The binder covers a mostly helical face of a copper chaperone from Leptospira stimsonii. One helix runs through the middle of the site, presenting an asparagine, an arginine and a lysine among smaller side chains. The end of a second helix makes a partly hydrophobic patch on one side, and the edge of a strand lies on the other.

Target sequence: MLEFQVENLSCGSCANVISRAIKTIDPNVQVSVDVASQIVRVESGRSGKELANLIEECGYPVSKSAVV

The starting binder is an antibody Fv: VH: EVQLVESGGALVQPGRSLRLSCAASGFTFSPQIMHWVRQAPGKGLEWVSGIDSVGGDTGYADSVKGRFTISRDNAKNSLYLQVNSLRAEDTALYYCVKTPYYGSSDYDYEEISTYWGQGTLVTVSS VL: DIVMTQFPLSLPVTPGEPASISCRSSQSPGKKVRFIVVDWYLQKPGQSPQLLIYLNSQRASGVPDRFSGSGSGTDFTLKISRVEAEDVGVYYCMQSPPPTTFGQGTRLEIK

The two are predicted to dock like this:
Amino acid sequence: MLEFQVENLSCGSCANVISRAIKTIDPNVQVSVDVASQIVRVESGRSGKELANLIEECGYPVSKSAVV
Amino acid sequence: EVQLVESGGALVQPGRSLRLSCAASGFTFSPQIMHWVRQAPGKGLEWVSGIDSVGGDTGYADSVKGRFTISRDNAKNSLYLQVNSLRAEDTALYYCVKTPYYGSSDYDYEEISTYWGQGTLVTVSS
Amino acid sequence: DIVMTQFPLSLPVTPGEPASISCRSSQSPGKKVRFIVVDWYLQKPGQSPQLLIYLNSQRASGVPDRFSGSGSGTDFTLKISRVEAEDVGVYYCMQSPPPTTFGQGTRLEIK
Repeated sequence: MLEFQVENLSCGSCANVISRAIKTIDPNVQVSVDVASQIVRVESGRSGKELANLIEECGYPVSKSAVV
Repeated sequence: EVQLVESGGALVQPGRSLRLSCAASGFTFSPQIMHWVRQAPGKGLEWVSGIDSVGGDTGYADSVKGRFTISRDNAKNSLYLQVNSLRAEDTALYYCVKTPYYGSSDYDYEEISTYWGQGTLVTVSS
Repeated sequence: DIVMTQFPLSLPVTPGEPASISCRSSQSPGKKVRFIVVDWYLQKPGQSPQLLIYLNSQRASGVPDRFSGSGSGTDFTLKISRVEAEDVGVYYCMQSPPPTTFGQGTRLEIK
């Protein structure tokens, strides 16, 4: 389980943008986006760096990442 | 079976208003992202407007900004488009479109298909 | 806004032969490139559009395996390995995120 603290999550449409992007590289991945806590959680075998870069390409800066 | 049924299209004079409706069934409506897409006779597809699951985030094509208003009523499984100040170039078949919601902030509805209704025709003519 | 350009606009194909349709994205000068996801639709004569490919490359349920999608970044391709008579219609690429835009369409015809 990878966990990313992100910035500027404002609404449910942000969750969909991030989830779509991640699913283009792994359509079976489980993605959860918590707008209240500003956290994205991804159950994936991909690297945290690769996923963080993708989240940032969507327009959401990543301030912190961790394996949990 | 997923169904999207549009209504409210009519023949109207320029400057008039209409309210288009879309009744949805066969899927869980509330989490889905909904859109209006139009197609002028013999022409391609043009996205008109979109709305998130609760109506907090709406979008409009530049050609309709300030004239059209998208809304939804999740209790009635319905999508709406208020179309004001109609012009001849708004003449089109207007489709109700459901796209998948991939987010999981509450429940993750992994319906990965996009569905289109049959359309409702708006004709703007003098 | 992101402009999606399809090529070719008209595609006459002999039954049983392959077909390929391209879709390329561009943005207004001075804007940052956004991450783009493409879906592909077929509009058969007299029908509403139907989803063929989502998430750039994933085949929608019930779509024959002769249809495939590929691409990322700015260039996306839909391929049909062997065209059948039922494949006649107009193919559209659609990009996200909002504001959503469509390519101008590719009319596939049997010659």

Every structure and every effect on binding described here is computed, not measured. Numbering is sequential along each chain. Binder residues carry VH or VL, and residues without a prefix belong to the target.

In the starting model, R20 on the central helix forms a salt bridge with VL D39, hydrogen-bonds to VL S96 and rests against VL V37 and VL L55. VL F35 covers A21, L54 and E57, where the helices meet. From CDR-H3, VH Y102 lies along S19, R20 and K23, while VH E110 pairs with the charge of K23. VH I33 and VH Y101 both meet N16.

The binder with VH P100Y + VL L55Y + VL S96K is predicted to fall far below the starting design, which remains the current lead. The variant cannot be placed reliably on the target, so only the old contacts offer clues. VH P100 grazes N16, VL L55 lies against R20, K23 and T24, and VL S96 bonds to R20. A lysine beside that arginine could repel it, and the tyrosines could crowd the helix, but these effects cannot be separated.

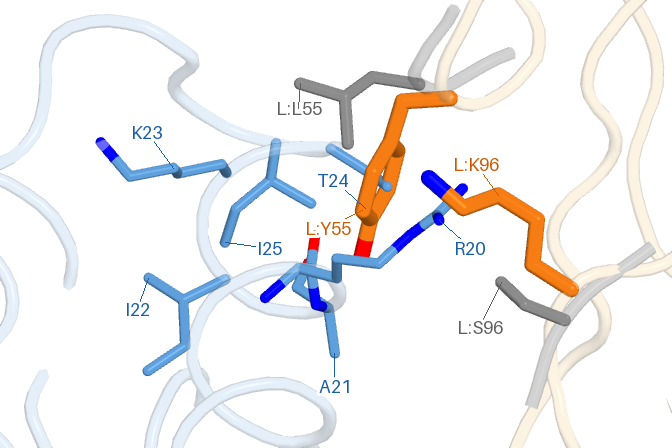
VL L55Y and VL S96K are laid onto the earlier pose beside target residues R20 to I25, with old side chains in gray, new ones in orange and the target's in blue. Dashes in these pictures mark polar contacts in a single prediction; the discussion ignores those that don't recur across predictions.

The VL D39V mutant looks like a large step backward in predicted binding. This CDR-L1 aspartate supplies the negative charge that pairs with R20, and valine offers neither charge nor side-chain hydrogen bonds. No convincing complex emerges, which suggests that the salt bridge anchors the interface.

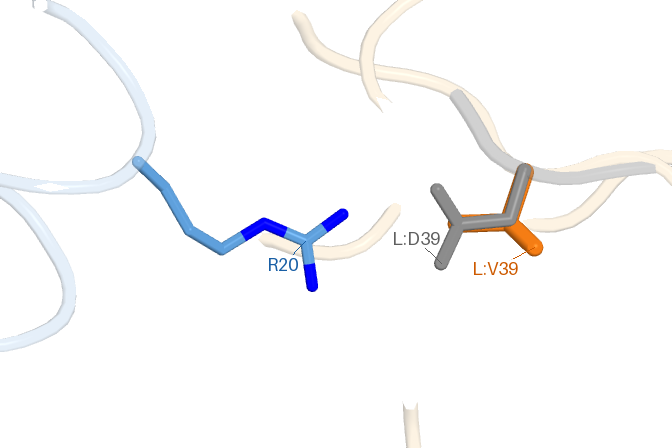
VL D39V is overlaid on the earlier pose, next to target R20.

For VH I33K, predicted affinity declines from the current lead. The CDR-H1 isoleucine sits against N16, whereas the lysine finds no lasting partner. A compact hydrophobic side chain probably suits this spot better than a flexible, charged one that prefers water.

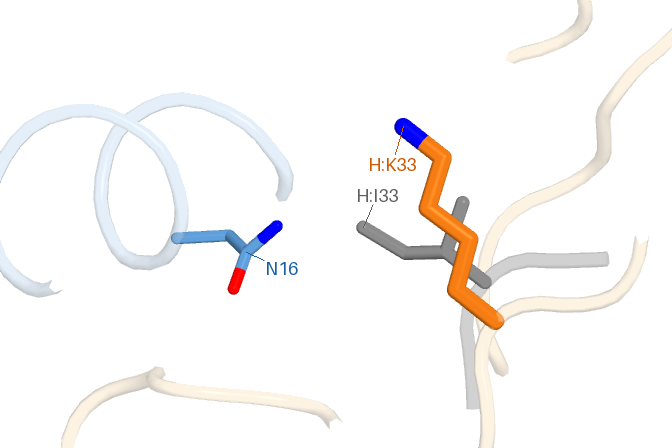
VH I33K is shown with target N16.

The binder with VH S105L + VL D39Q + VL L55N is expected to underperform the current lead badly. Its placement on the target is uncertain. VH S105 has no stable contact to lose, but glutamine removes the charge facing R20, and asparagine puts a polar group where leucine meets R20, K23 and T24. Losing the aspartate could be enough, given the valine result, though the other changes may contribute.

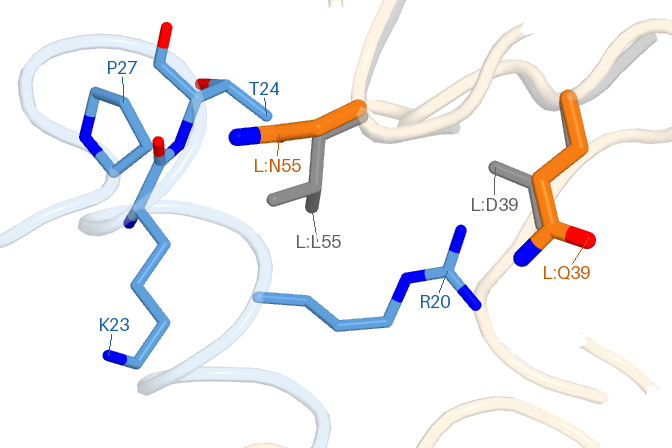
VL L55N and VL D39Q are set on the earlier pose, with target R20, K23, T24 and P27.

Honestly, the VH E110T mutant looks like a wash in the prediction. The CDR-H3 glutamate's salt bridge to K23 gives way to a glancing contact from threonine, and VH Y101 comes away from N16. The change is not kept, but it shows that salt bridges differ in value. Perhaps this one gains little over leaving both charges in water.

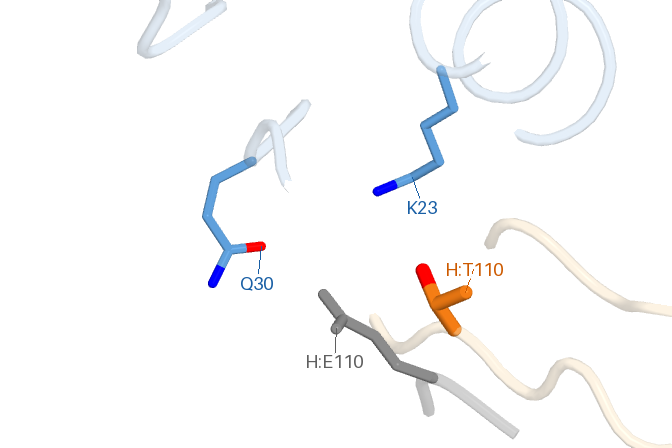
VH E110T appears with target K23 and Q30.

For VL Q58R, computed affinity improves over the current lead. The CDR-L2 glutamine rests on P27, in the loop after the central helix. Arginine keeps that contact and also hydrogen-bonds to the backbone of K23. Its length and charge plausibly suit the end of a helix, where carbonyl oxygens are left exposed. Elsewhere, VL F35 gains a main-chain hydrogen bond with the backbone of E57. This variant becomes the current lead.

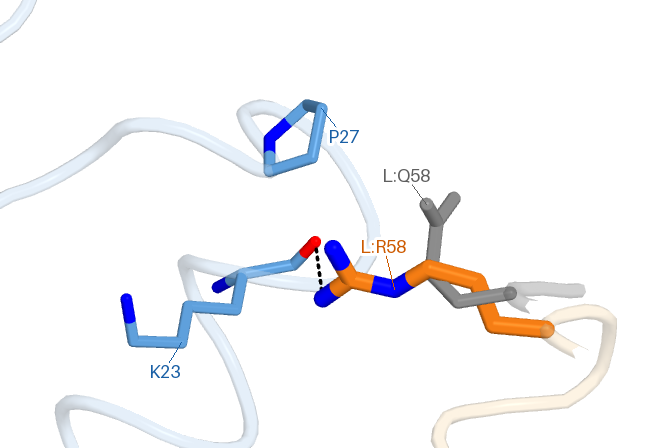
VL Q58R is shown beside target K23 and P27.

The binder with VH Y102I + VH S104G + VL R34I is predicted to underperform the current lead. VH I102 preserves the backbone hydrogen bonds to N16 and S19 but loses the tyrosine's contact with K23. VL R34 bonds to the backbone of C58, while its replacement only brushes E57. VH G104 does gain a backbone bond with the target's V33, but the losses apparently outweigh it.

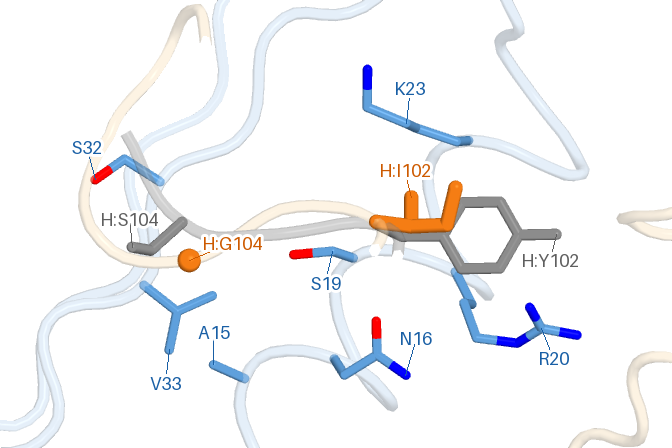
VH Y102I and VH S104G are drawn with target residues including N16, S19, R20, K23 and V33.

The VH Y102W + VL F35T mutant looks like a major setback for modelled binding. There is no dependable structure of the complex to inspect. Threonine is probably too small to replace the phenylalanine ring across A21, L54 and E57, and tryptophan may fit poorly in the tyrosine's place along the central helix. Either change, or both, could be responsible.

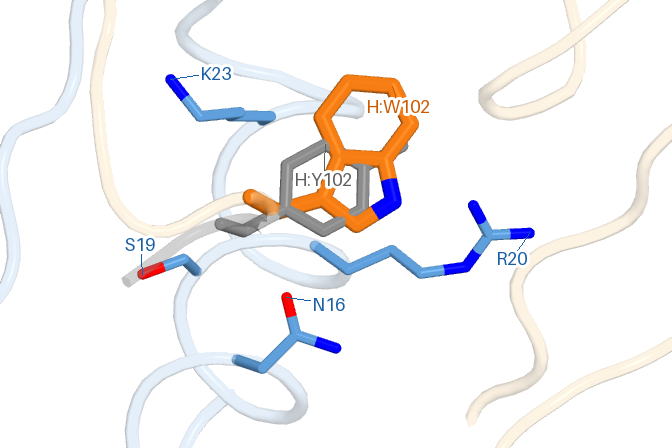
VH Y102W is shown with target N16, S19, R20 and K23.

For VL D39F, predicted affinity drops steeply from the current lead. The salt bridge to R20 is gone, and the Fv finds no well-defined position. An aromatic ring can stack against arginine, but here it seems no better a substitute for the carboxylate than valine is.

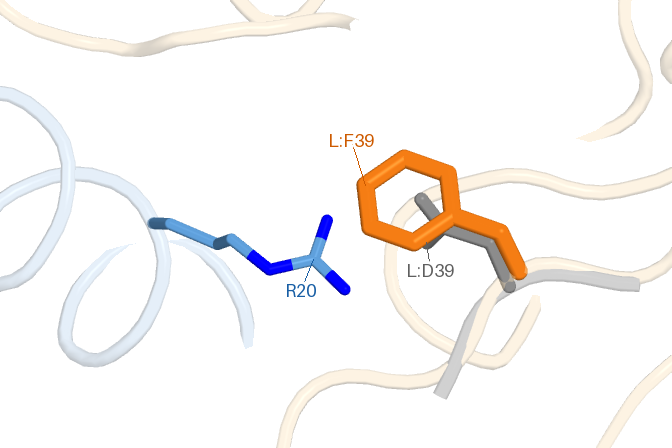
VL D39F is superimposed on the earlier pose beside target R20.

The binder with VH S104T + VL F35G + VL D39N is computed to trail the current lead by a wide margin. Its binding mode is unresolved. VH S104 has no persistent contact, but glycine strips away the ring between the helices, and asparagine keeps the aspartate's shape without its charge. This fits a need for negative charge at R20, although the missing ring prevents a clean test.

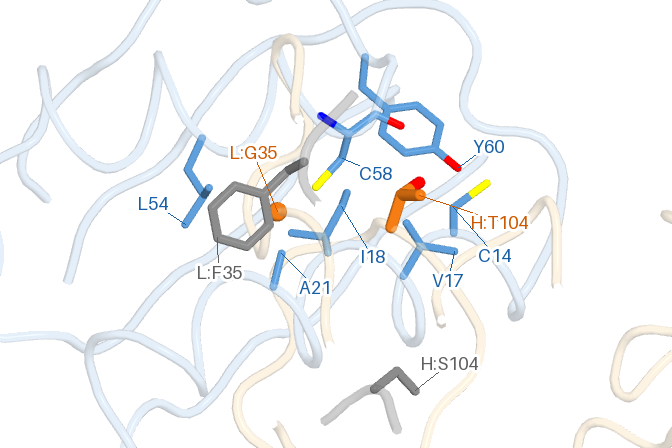
VL F35G and VH S104T are placed on the earlier pose, with target residues including V17, A21, L54 and C58.

The VH I33F + VH Y102M mutant looks about even with the current lead in predicted binding. Phenylalanine keeps the isoleucine's contacts with S13 and N16 and extends to G12, while VH D57 settles against S13. Methionine reproduces the tyrosine's contacts with S19, R20 and K23, along with its backbone hydrogen bonds, so a ring appears dispensable there. The pair is not adopted.

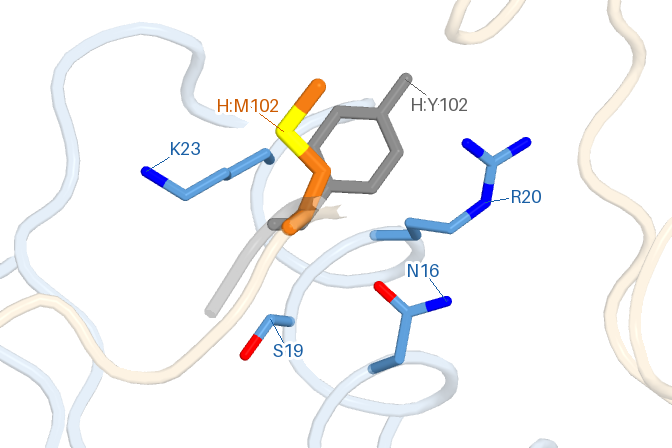
VH Y102M is drawn alongside target N16, S19, R20 and K23.

For VH P100T, expected affinity falls below the current lead. The proline only skims N16, and threonine makes no consistent contact. VL V33 and VL R34 actually gain contacts with C58 and E57, respectively, so the contacts do not explain the decline well. Proline may help by restricting the shape of CDR-H3.

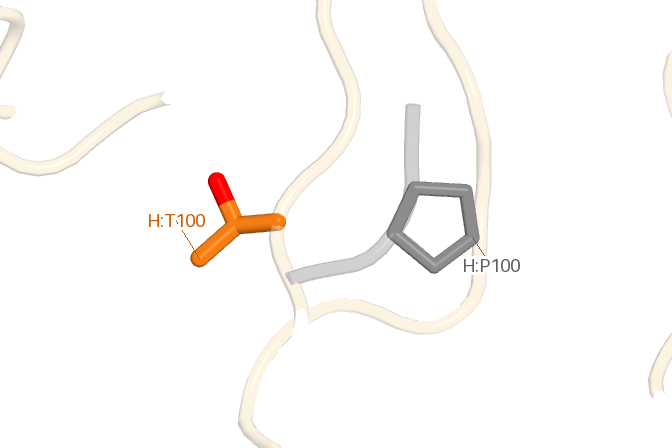
VH P100T is shown with the old binder laid onto the new pose and no target residue near enough to draw.

The binder with VH Y102K is predicted to bind less well than the current lead. The tyrosine's contacts with S19, R20 and K23 disappear, as do its backbone hydrogen bonds, leaving lysine in faint contact with N16. Since methionine is also long and flexible yet holds those contacts, the likely trouble is positive charge next to R20 and K23.

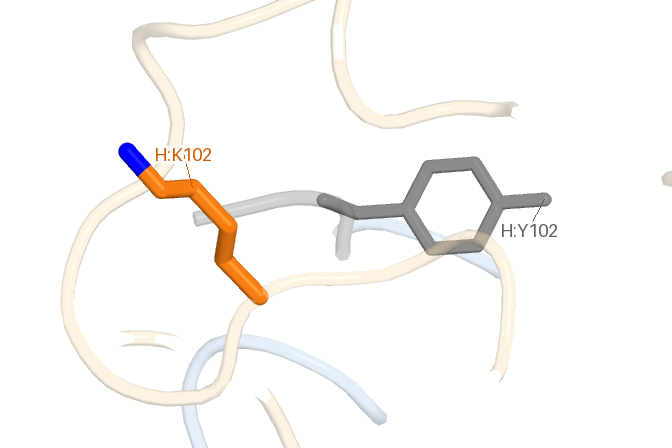
VH Y102K is viewed with the old binder overlaid on the new pose, where no target residue lies within drawing range.

The VL K31R + VL S96E + VL P97N mutant looks like an improvement in predicted binding. In CDR-L3, glutamate turns the serine's hydrogen bond to R20 into a salt bridge, and asparagine sits against V17, which the proline hardly reaches. Neither side chain at VL position 31 holds on to the target, although nearby VL V33 gains contact with C58, and VL R34 gains contact and a backbone bond with E57. Another carboxylate on R20 is an attractive explanation, but no variant isolates it. All three changes enter the current lead.

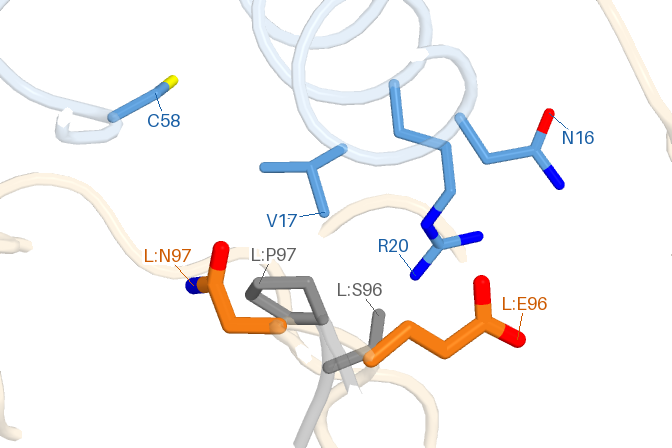
VL S96E and VL P97N are shown with target N16, V17, R20 and C58, the old binder laid onto the new pose.

For VH T99Q + VH Y102M, modelled affinity rises above the current lead. Glutamine just reaches N16 and R20, where threonine has no regular contact. Methionine stays against R20 and K23 and restores a backbone hydrogen bond to S19 that the tyrosine lacks in this background. VH Y101 also meets A15, VH G103 bonds backbone to backbone with the target's V33, and VL E96 contacts V17. CDR-H3 seems to seat better, but neither change can take sole credit, especially as methionine gives no net gain alongside VH I33F. Both are carried forward.

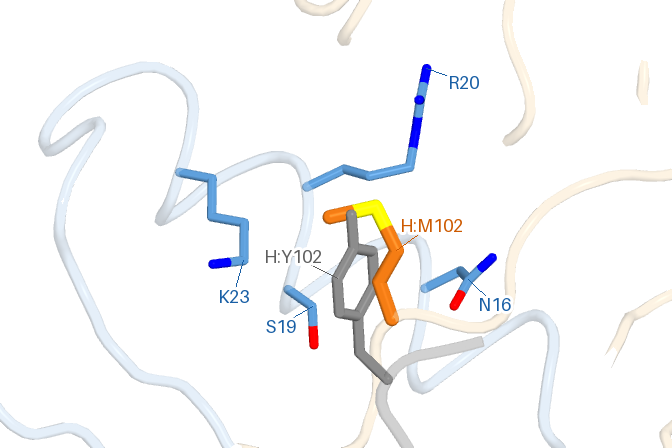
VH Y102M is seen against target N16, S19, R20 and K23.

The binder with VH S105P is predicted to match the current lead. Serine lightly touches the strand from Q30 to S32, and proline makes fuller contact with Q30 and S32. VH D108 gains a salt bridge to K23, while VL E96 loses contact with V17. Once again a change in pairing at K23 comes with little net effect, and the proline is not kept.

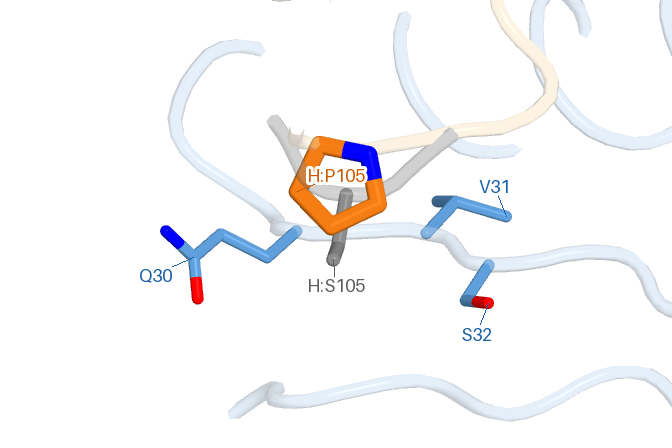
VH S105P is shown beside target Q30, V31 and S32.

Honestly, the VH S104A + VL D39F mutant looks like a long step backward in computed binding. Phenylalanine lies against R20 but cannot form the salt bridge, and alanine retains only a slight contact with V31. Although VL V37 picks up T24, CDR-H3 loses its contact with A15 and its backbone bonds to S19 and V33. VL D39F is the likelier cause, given its effect alone, and VL E96 apparently cannot cover for the missing aspartate.

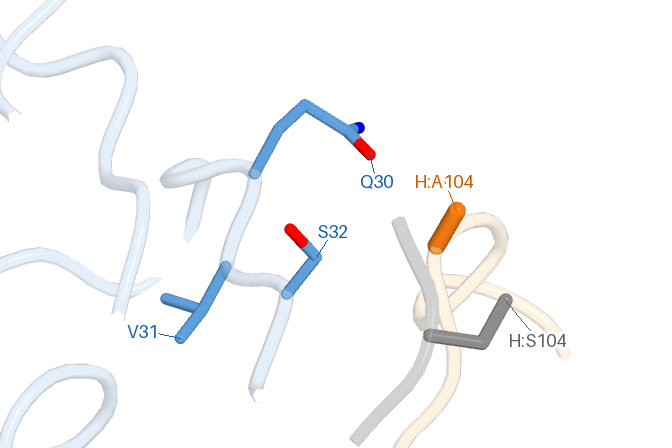
VH S104A is drawn with target Q30, V31 and S32.

For VL P98R, predicted affinity declines from the current lead. This CDR-L3 proline sits lightly against S13, V17 and Y60, whereas arginine reaches C14. VL V37 and VL L55 gain contact with T24, but VH Y101 leaves G12, and the backbone bonds from VH M102 to S19 and from VH G103 to V33 are lost. The larger side chain may shift the Fv at the expense of CDR-H3.

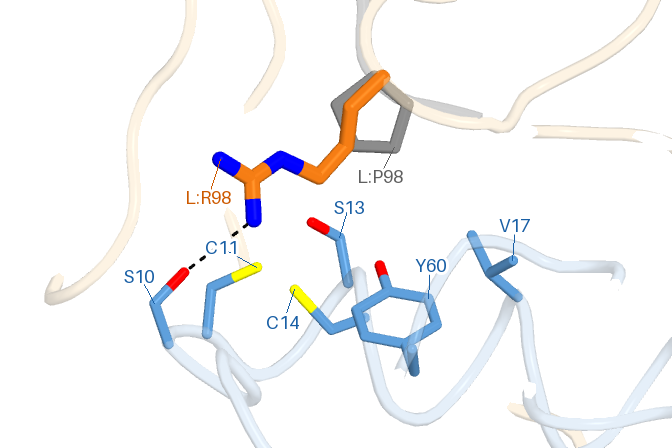
VL P98R is shown among target S10, C11, S13, C14, V17 and Y60.

The best design overall carries VH T99Q + VH Y102M + VL K31R + VL Q58R + VL S96E + VL P97N. It is predicted to bind far better than the start, and its interface is modelled with confidence.

Final sequence: VH: EVQLVESGGALVQPGRSLRLSCAASGFTFSPQIMHWVRQAPGKGLEWVSGIDSVGGDTGYADSVKGRFTISRDNAKNSLYLQVNSLRAEDTALYYCVKQPYMGSSDYDYEEISTYWGQGTLVTVSS VL: DIVMTQFPLSLPVTPGEPASISCRSSQSPGRKVRFIVVDWYLQKPGQSPQLLIYLNSRRASGVPDRFSGSGSGTDFTLKISRVEAEDVGVYYCMQENPPTTFGQGTRLEIK

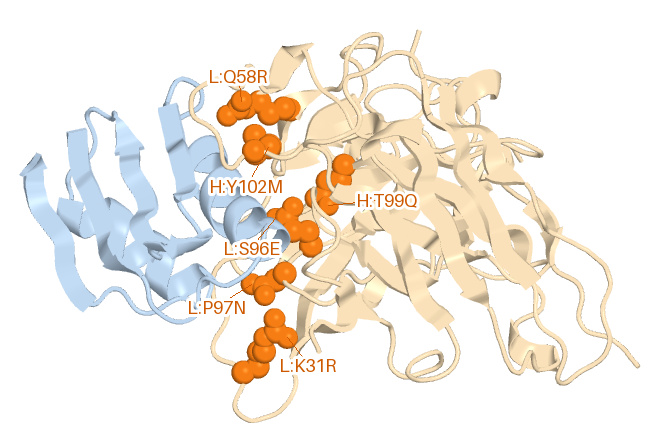
The whole final complex is shown with the target in pale blue, the binder in pale orange and the side chains that differ from the start as orange spheres.

What the predictions favor above all is negative charge around R20. Keep VL D39, since every variant that replaces it fares far worse. Glutamate at VL position 96 adds a further salt bridge and belongs to a favorable set with VL N97 and VL R31. At the end of the central helix, arginine at VL position 58 is the one change predicted to help by itself. Between the helices, the models support keeping the hydrophobic ring of VL F35 and its neighbor VL R34, though neither is changed alone.

On the heavy chain, the predictions favor an uncharged side chain at VH position 102 that can lie along R20 and K23, either tyrosine or methionine, with the best result from methionine paired with VH Q99. They also favor keeping VH P100, a hydrophobic residue at VH position 33, and the CDR-H3 backbone bonds to N16, S19 and V33. Salt bridges to K23 and extra contact with Q30 and S32 appear to add little. Positive charge needs careful placement: avoid lysine at VH positions 33 and 102 and arginine at VL position 98, and treat lysine at VL position 96, right beside R20, as suspect.